Q: The target is a type III secretion protein from Enterobacterales: MQSRRTAATATLSDGQLMLHCLLKIKDRREDRLRRQMAELTRQRVQTEVMQRKCQARRDELMQLLNQILTWSGTLLANALMEQKQTMGGLFHEEHSLALQQRSLLDAQKRLQERLNVLHQELIIVMKKKEKLKELLSNECY

The starting binder is this minibinder: MLSPNQTVTSTKDEDGNQVFKFVGFKDDEDTAIEIFDMYSFYAKQLGFKAEYSRDEDGNPILRIKR

A: All structures and binding outcomes here are computed predictions, not experimental measurements.

Q: In the binder's first strand, Ser10 rests against target Trp71 and hydrogen-bonds to the backbones of Trp71 and Gly73. Is Ser10 to Asp expected to enhance or reduce affinity?

A: Expected to reduce it sharply. The complex no longer has a reliable predicted arrangement. A larger, charged side chain probably cannot replace a hydroxyl so close to the target's backbone.

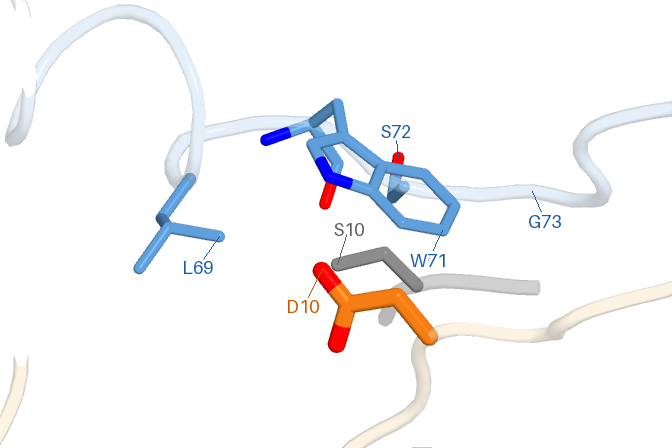
Ser10 to Asp near target Trp71 and Gly73, with the old side chain gray, the new one orange and target residues blue. Throughout, dashed lines are the polar contacts of just the one model drawn; only those that persist from model to model count as bonds in the text.

Q: Binder Glu34 forms a salt bridge with target Lys84, while Tyr39 touches Leu69 and Met87 and hydrogen-bonds to Gln83. True or false: Ser10 to Glu, Glu34 to Ala and Tyr39 to Phe together would cost predicted binding.

A: True, heavily, and the docking is again uncertain. Another acid at position 10 is suspect, but the other mutations also remove polar groups, so blame cannot be assigned.

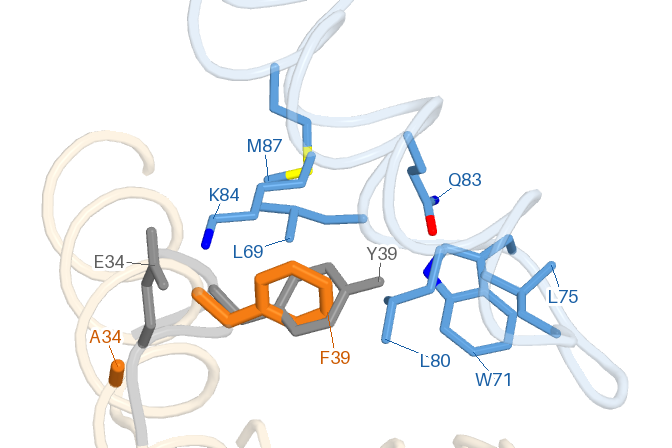
Tyr39 to Phe and Glu34 to Ala, with target Gln83, Lys84 and Met87.

Q: Binder Tyr42, in the helix, contacts target Leu65, Met87, Gly88 and Phe91; Ile35 and Lys49 have no lasting contacts. Do Ile35 to Leu, Tyr42 to Asp and Lys49 to Ser improve predicted binding?

A: Yes, and this variant becomes the running best. Leu35 reaches target Met81, Asp42 pairs with Lys84 as Glu34 lets go, and Ser49 stays off the interface. The helix may sit better without the bulky ring, though no mutation can be credited alone.

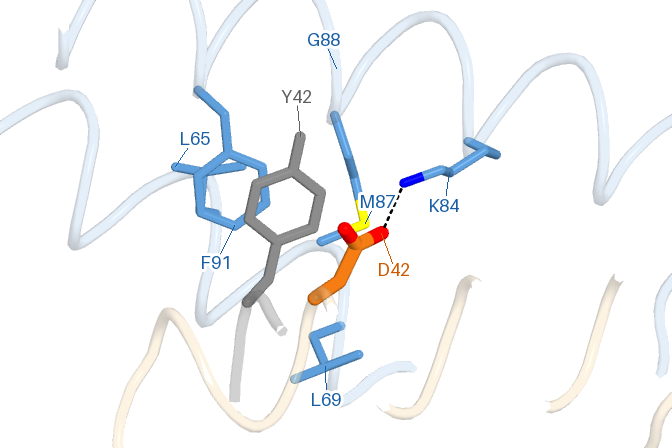
Tyr42 to Asp, with target Lys84, Met87 and Phe91.

Q: Binder Phe25, in a loop, only grazes target Ala77. Say we make Phe25 to Leu: predicted gain, loss or no real change?

A: No real change, so Phe25 stays. Leucine makes no stable contact, and the ring's light touch probably contributes little.

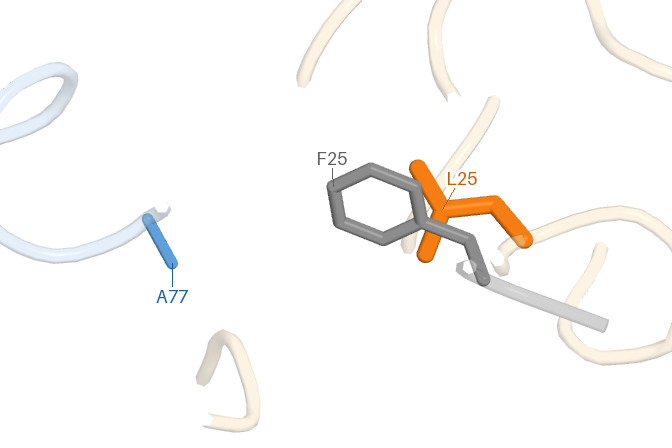
Phe25 to Leu near target Ala77.

Q: Binder Phe48, in another loop, lies against target Leu69. Is Phe48 to Ile expected to enhance or reduce affinity?

A: Expected to reduce it. Isoleucine loses Leu69, and the binder's Gln6 loses a backbone hydrogen bond to target Ala77. Branching close to the backbone may suit this loop poorly.

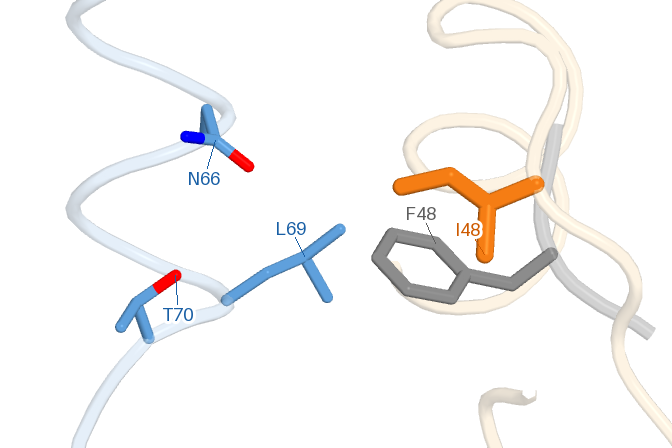
Phe48 to Ile near target Leu69.

Q: True or false: Phe48 to Leu, at that same contact with target Leu69, would cost predicted binding.

A: False; it gains, giving a new running best. Leu48 only brushes Leu69, so its own contact hardly explains this. It may help its neighbours settle: binder Gln18 now meets Leu69, and Glu34 returns to Lys84.

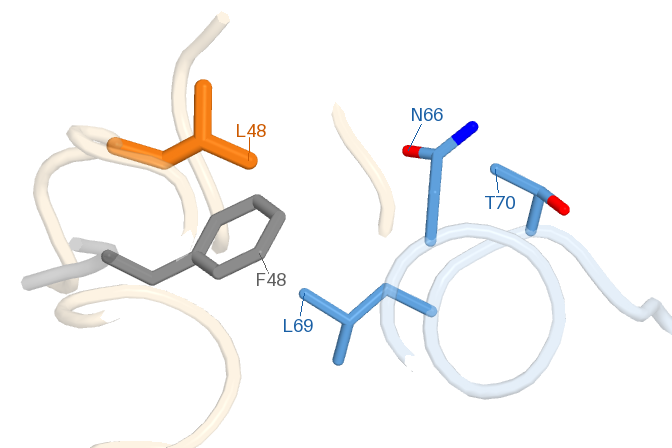
Phe48 to Leu near target Leu69.

Q: Binder Glu34 pairs with target Lys84, Gln45 touches Leu65 and hydrogen-bonds to Glu94, and Leu48 skims Leu69. Do Glu34 to Asp, Gln45 to Phe and Leu48 to Ile improve predicted binding?

A: No, it worsens. The shorter Asp34 scarcely reaches Lys84, Phe45 contacts Met62 instead, and Ile48 loses touch. Isoleucine has already fared badly there, but any of the three could contribute.

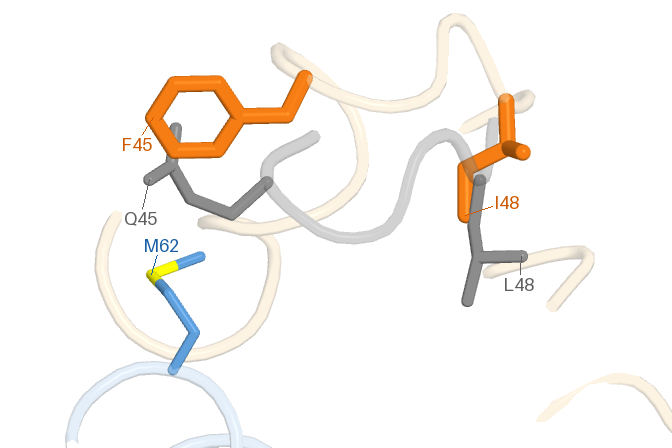
Gln45 to Phe and Leu48 to Ile, with target Met62 and the old binder overlaid on the new pose.

Q: Binder Met38 contacts target Lys84, Met87 and Phe91; Tyr39 now contacts Ile68, Gln83 and Met87; Phe41 contacts Phe91. With Met38 to Tyr, Tyr39 to Leu and Phe41 to Thr, is the prediction gain, loss or no real change?

A: No real change, and the running best stands. Leu39 touches only Leu80 and Thr41 makes no lasting contact. Tyr38 takes over the hydrogen bond to Gln83, which may compensate.

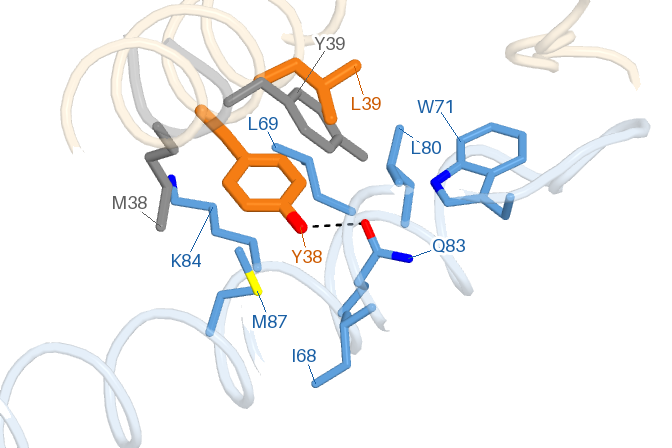
Met38 to Tyr and Tyr39 to Leu, with target Leu80, Gln83 and Met87.

Q: The binder's last residue, Arg66, hydrogen-bonds to target Asn66. Is Arg66 to Val expected to enhance or reduce affinity?

A: Neither, so arginine stays. Valine loses the bond, while binder Ile64 picks up target Leu69. A hydrogen bond at a chain end may be worth little when water competes for it.

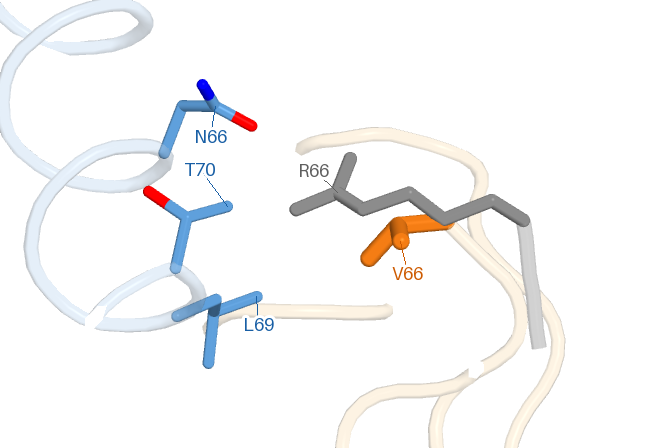
Arg66 to Val near target Asn66.

Q: Binder Leu2 nestles against target Ala77, Leu80 and Met81. True or false: Leu2 to Tyr would cost predicted binding.

A: True, and the loss is large. Tyr2 keeps Ala77 and Met81 but trades Leu80 for Asn78, and binder Glu34 loses its salt bridge. This nonpolar patch seems to fit leucine better than a long ring with a polar tip.

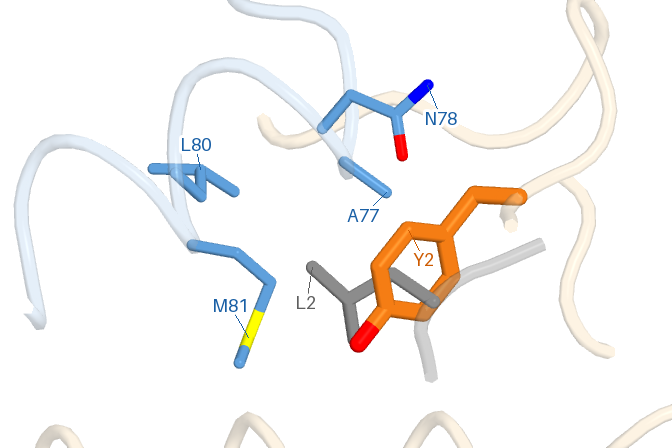
Leu2 to Tyr, with target Ala77, Asn78, Leu80 and Met81.

Q: Binder Gln18 touches target Leu69 and Thr70 and hydrogen-bonds to Trp71's backbone. With Leu2 and Tyr39 placed as before, do Leu2 to Ala, Gln18 to Ile and Tyr39 to Leu improve predicted binding?

A: No, it falls. Ala2 misses Leu80, Ile18 keeps only Thr70, and Leu39 shifts to Trp71 and Leu80. Two hydrogen bonds and some packing disappear together, so the cause may be shared.

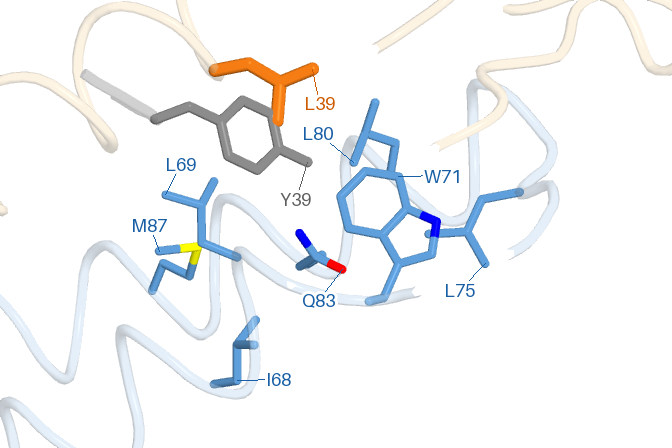
Tyr39 to Leu, with target Trp71, Leu80 and Gln83.

Q: Say we make only Tyr39 to Leu, where the binder's ring meets target Ile68 and Met87 and hydrogen-bonds to Gln83. Predicted gain, loss or no real change?

A: Loss. Leu39 reaches only Leu80, lacking tyrosine's length and hydroxyl. This supports the idea that Tyr38 compensated in the earlier variant, although Thr41 was also present there.

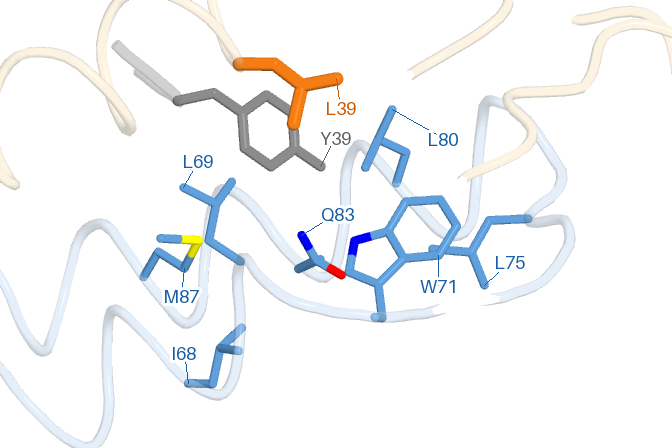
Tyr39 to Leu alone, with target Ile68, Leu80, Gln83 and Met87.

Q: Binder Phe41 leans on target Phe91. Is Phe41 to Trp expected to enhance or reduce affinity?

A: Neither, and it is not kept. Trp41 adds Leu65, Leu90 and Glu94, but binder Met38 and Asp42 lose Phe91, and Gln45 loses its hydrogen bond. The bigger ring apparently gains at its neighbours' expense.

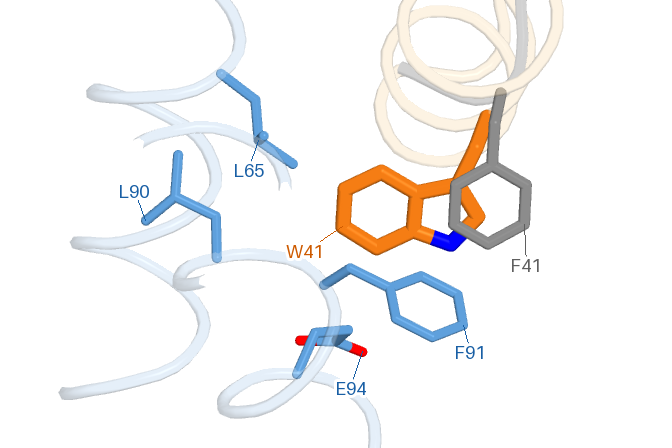
Phe41 to Trp, with target Leu65, Leu90, Phe91 and Glu94.

Q: Binder Gln45 touches target Leu65 and hydrogen-bonds to Glu94. True or false: Gln45 to Leu would cost predicted binding.

A: False; it gains, and this becomes the running best. Leu45 sits against Leu65, Phe91 and Glu94. Covering those two hydrophobic side chains probably outweighs the lost hydrogen bond.

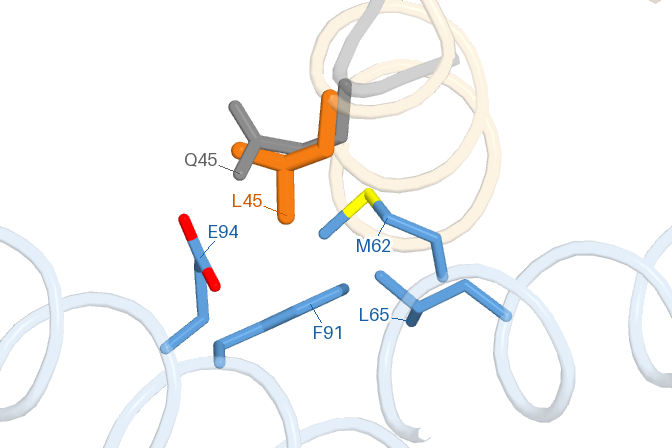
Gln45 to Leu, with target Leu65, Phe91 and Glu94.

Q: Binder Asp42 now lies against target Leu65, Leu69 and Phe91, without its earlier salt bridge. Does Asp42 to Glu improve predicted binding?

A: No, it weakens. Glu42 adds Ile68, but binder Tyr39 loses that residue and Leu45 loses Leu65. The longer side chain may crowd its neighbours and push charge further into a nonpolar patch.

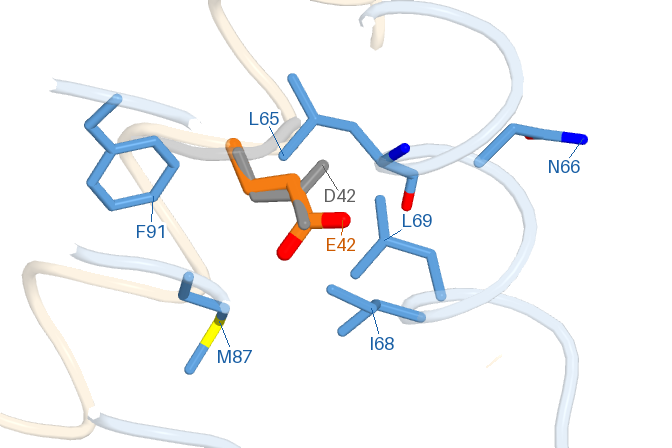
Asp42 to Glu, with target Leu65, Ile68, Leu69 and Phe91.

Q: Say we make Phe41 to Tyr, where the binder rests on target Phe91. Predicted gain, loss or no real change?

A: No real change, so Phe41 remains. The ring keeps the same contact, and the added hydroxyl finds no partner on the target.

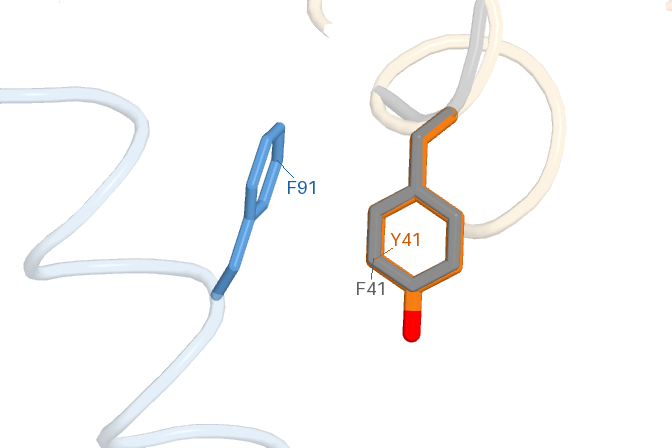
Phe41 to Tyr beside target Phe91.

Q: Binder Val8 pairs its backbone with target Leu75 and touches Leu80. Is Val8 to Phe expected to enhance or reduce affinity?

A: Neither, so valine stays. Phe8 preserves both interactions and adds packing with Trp71 and Leu75. The backbone pairing may matter more here than side-chain size.

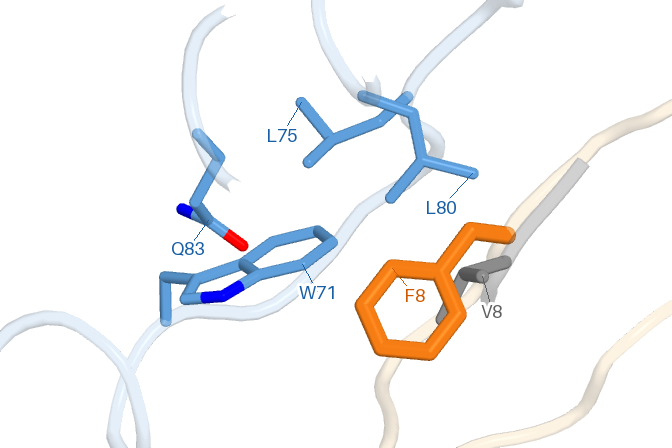
Val8 to Phe, with target Trp71, Leu75 and Leu80.

Q: True or false: Arg66 to Tyr, at the binder's hydrogen bond with target Asn66, would cost predicted binding.

A: False; it holds about level, and the running best is unchanged. Tyr66 keeps the bond and adds Thr70. As with valine, this terminal position appears tolerant.

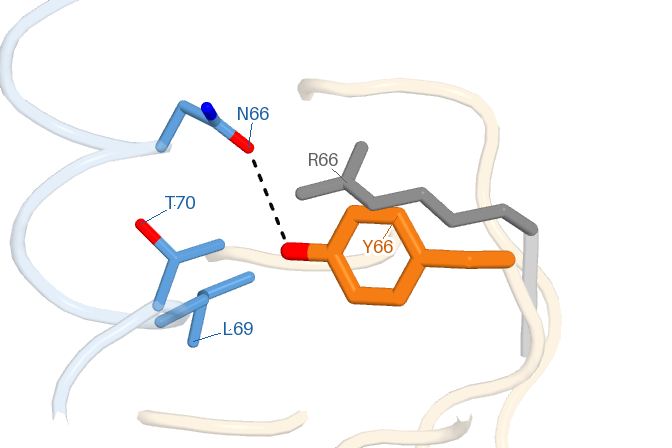
Arg66 to Tyr, with target Asn66 and Thr70.

Q: Which design is best overall?

A: The one carrying Ile35 to Leu, Tyr42 to Asp, Gln45 to Leu, Phe48 to Leu and Lys49 to Ser. It is predicted to bind far better than the start, with a confidently modelled interface: MLSPNQTVTSTKDEDGNQVFKFVGFKDDEDTAIELFDMYSFDAKLLGLSAEYSRDEDGNPILRIKR

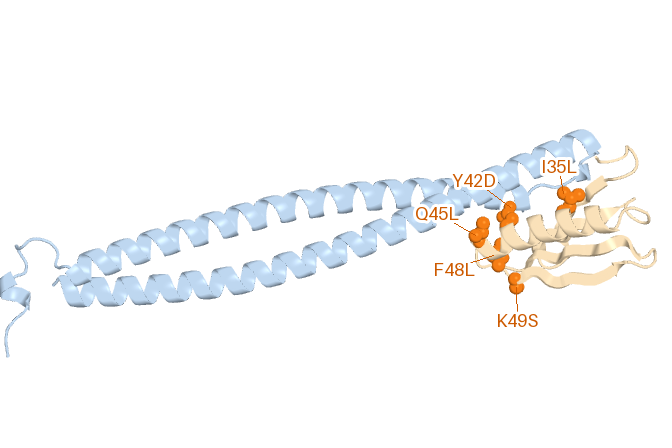
The final complex, with the target pale blue, the binder pale orange and side chains that differ from the start as orange spheres.

Q: What does this target want from a binder?

A: The predictions favor a strand that pairs with the target's backbone at Gly73 and Leu75, with a small serine at binder position 10 and Gln18 nearby, both hydrogen-bonding to target Trp71. They also favor leucine at position 2, against target Ala77, Leu80 and Met81.

Along the binder's helix, they favor Tyr39 reaching target Gln83, the short Asp42 over glutamate, and Leu45 covering target Leu65 and Phe91. Glu34 supplies a salt bridge to target Lys84, while Leu35, Met38 and Leu46 add nonpolar packing, though none of these four is tested alone. In the following loop, position 48 does best with leucine.

They argue against acids at binder position 10, tyrosine at 2, isoleucine at 48, and removing Tyr39 without another partner for target Gln83. Larger rings or extra contacts at positions 8, 41 and 66 bring no predicted benefit.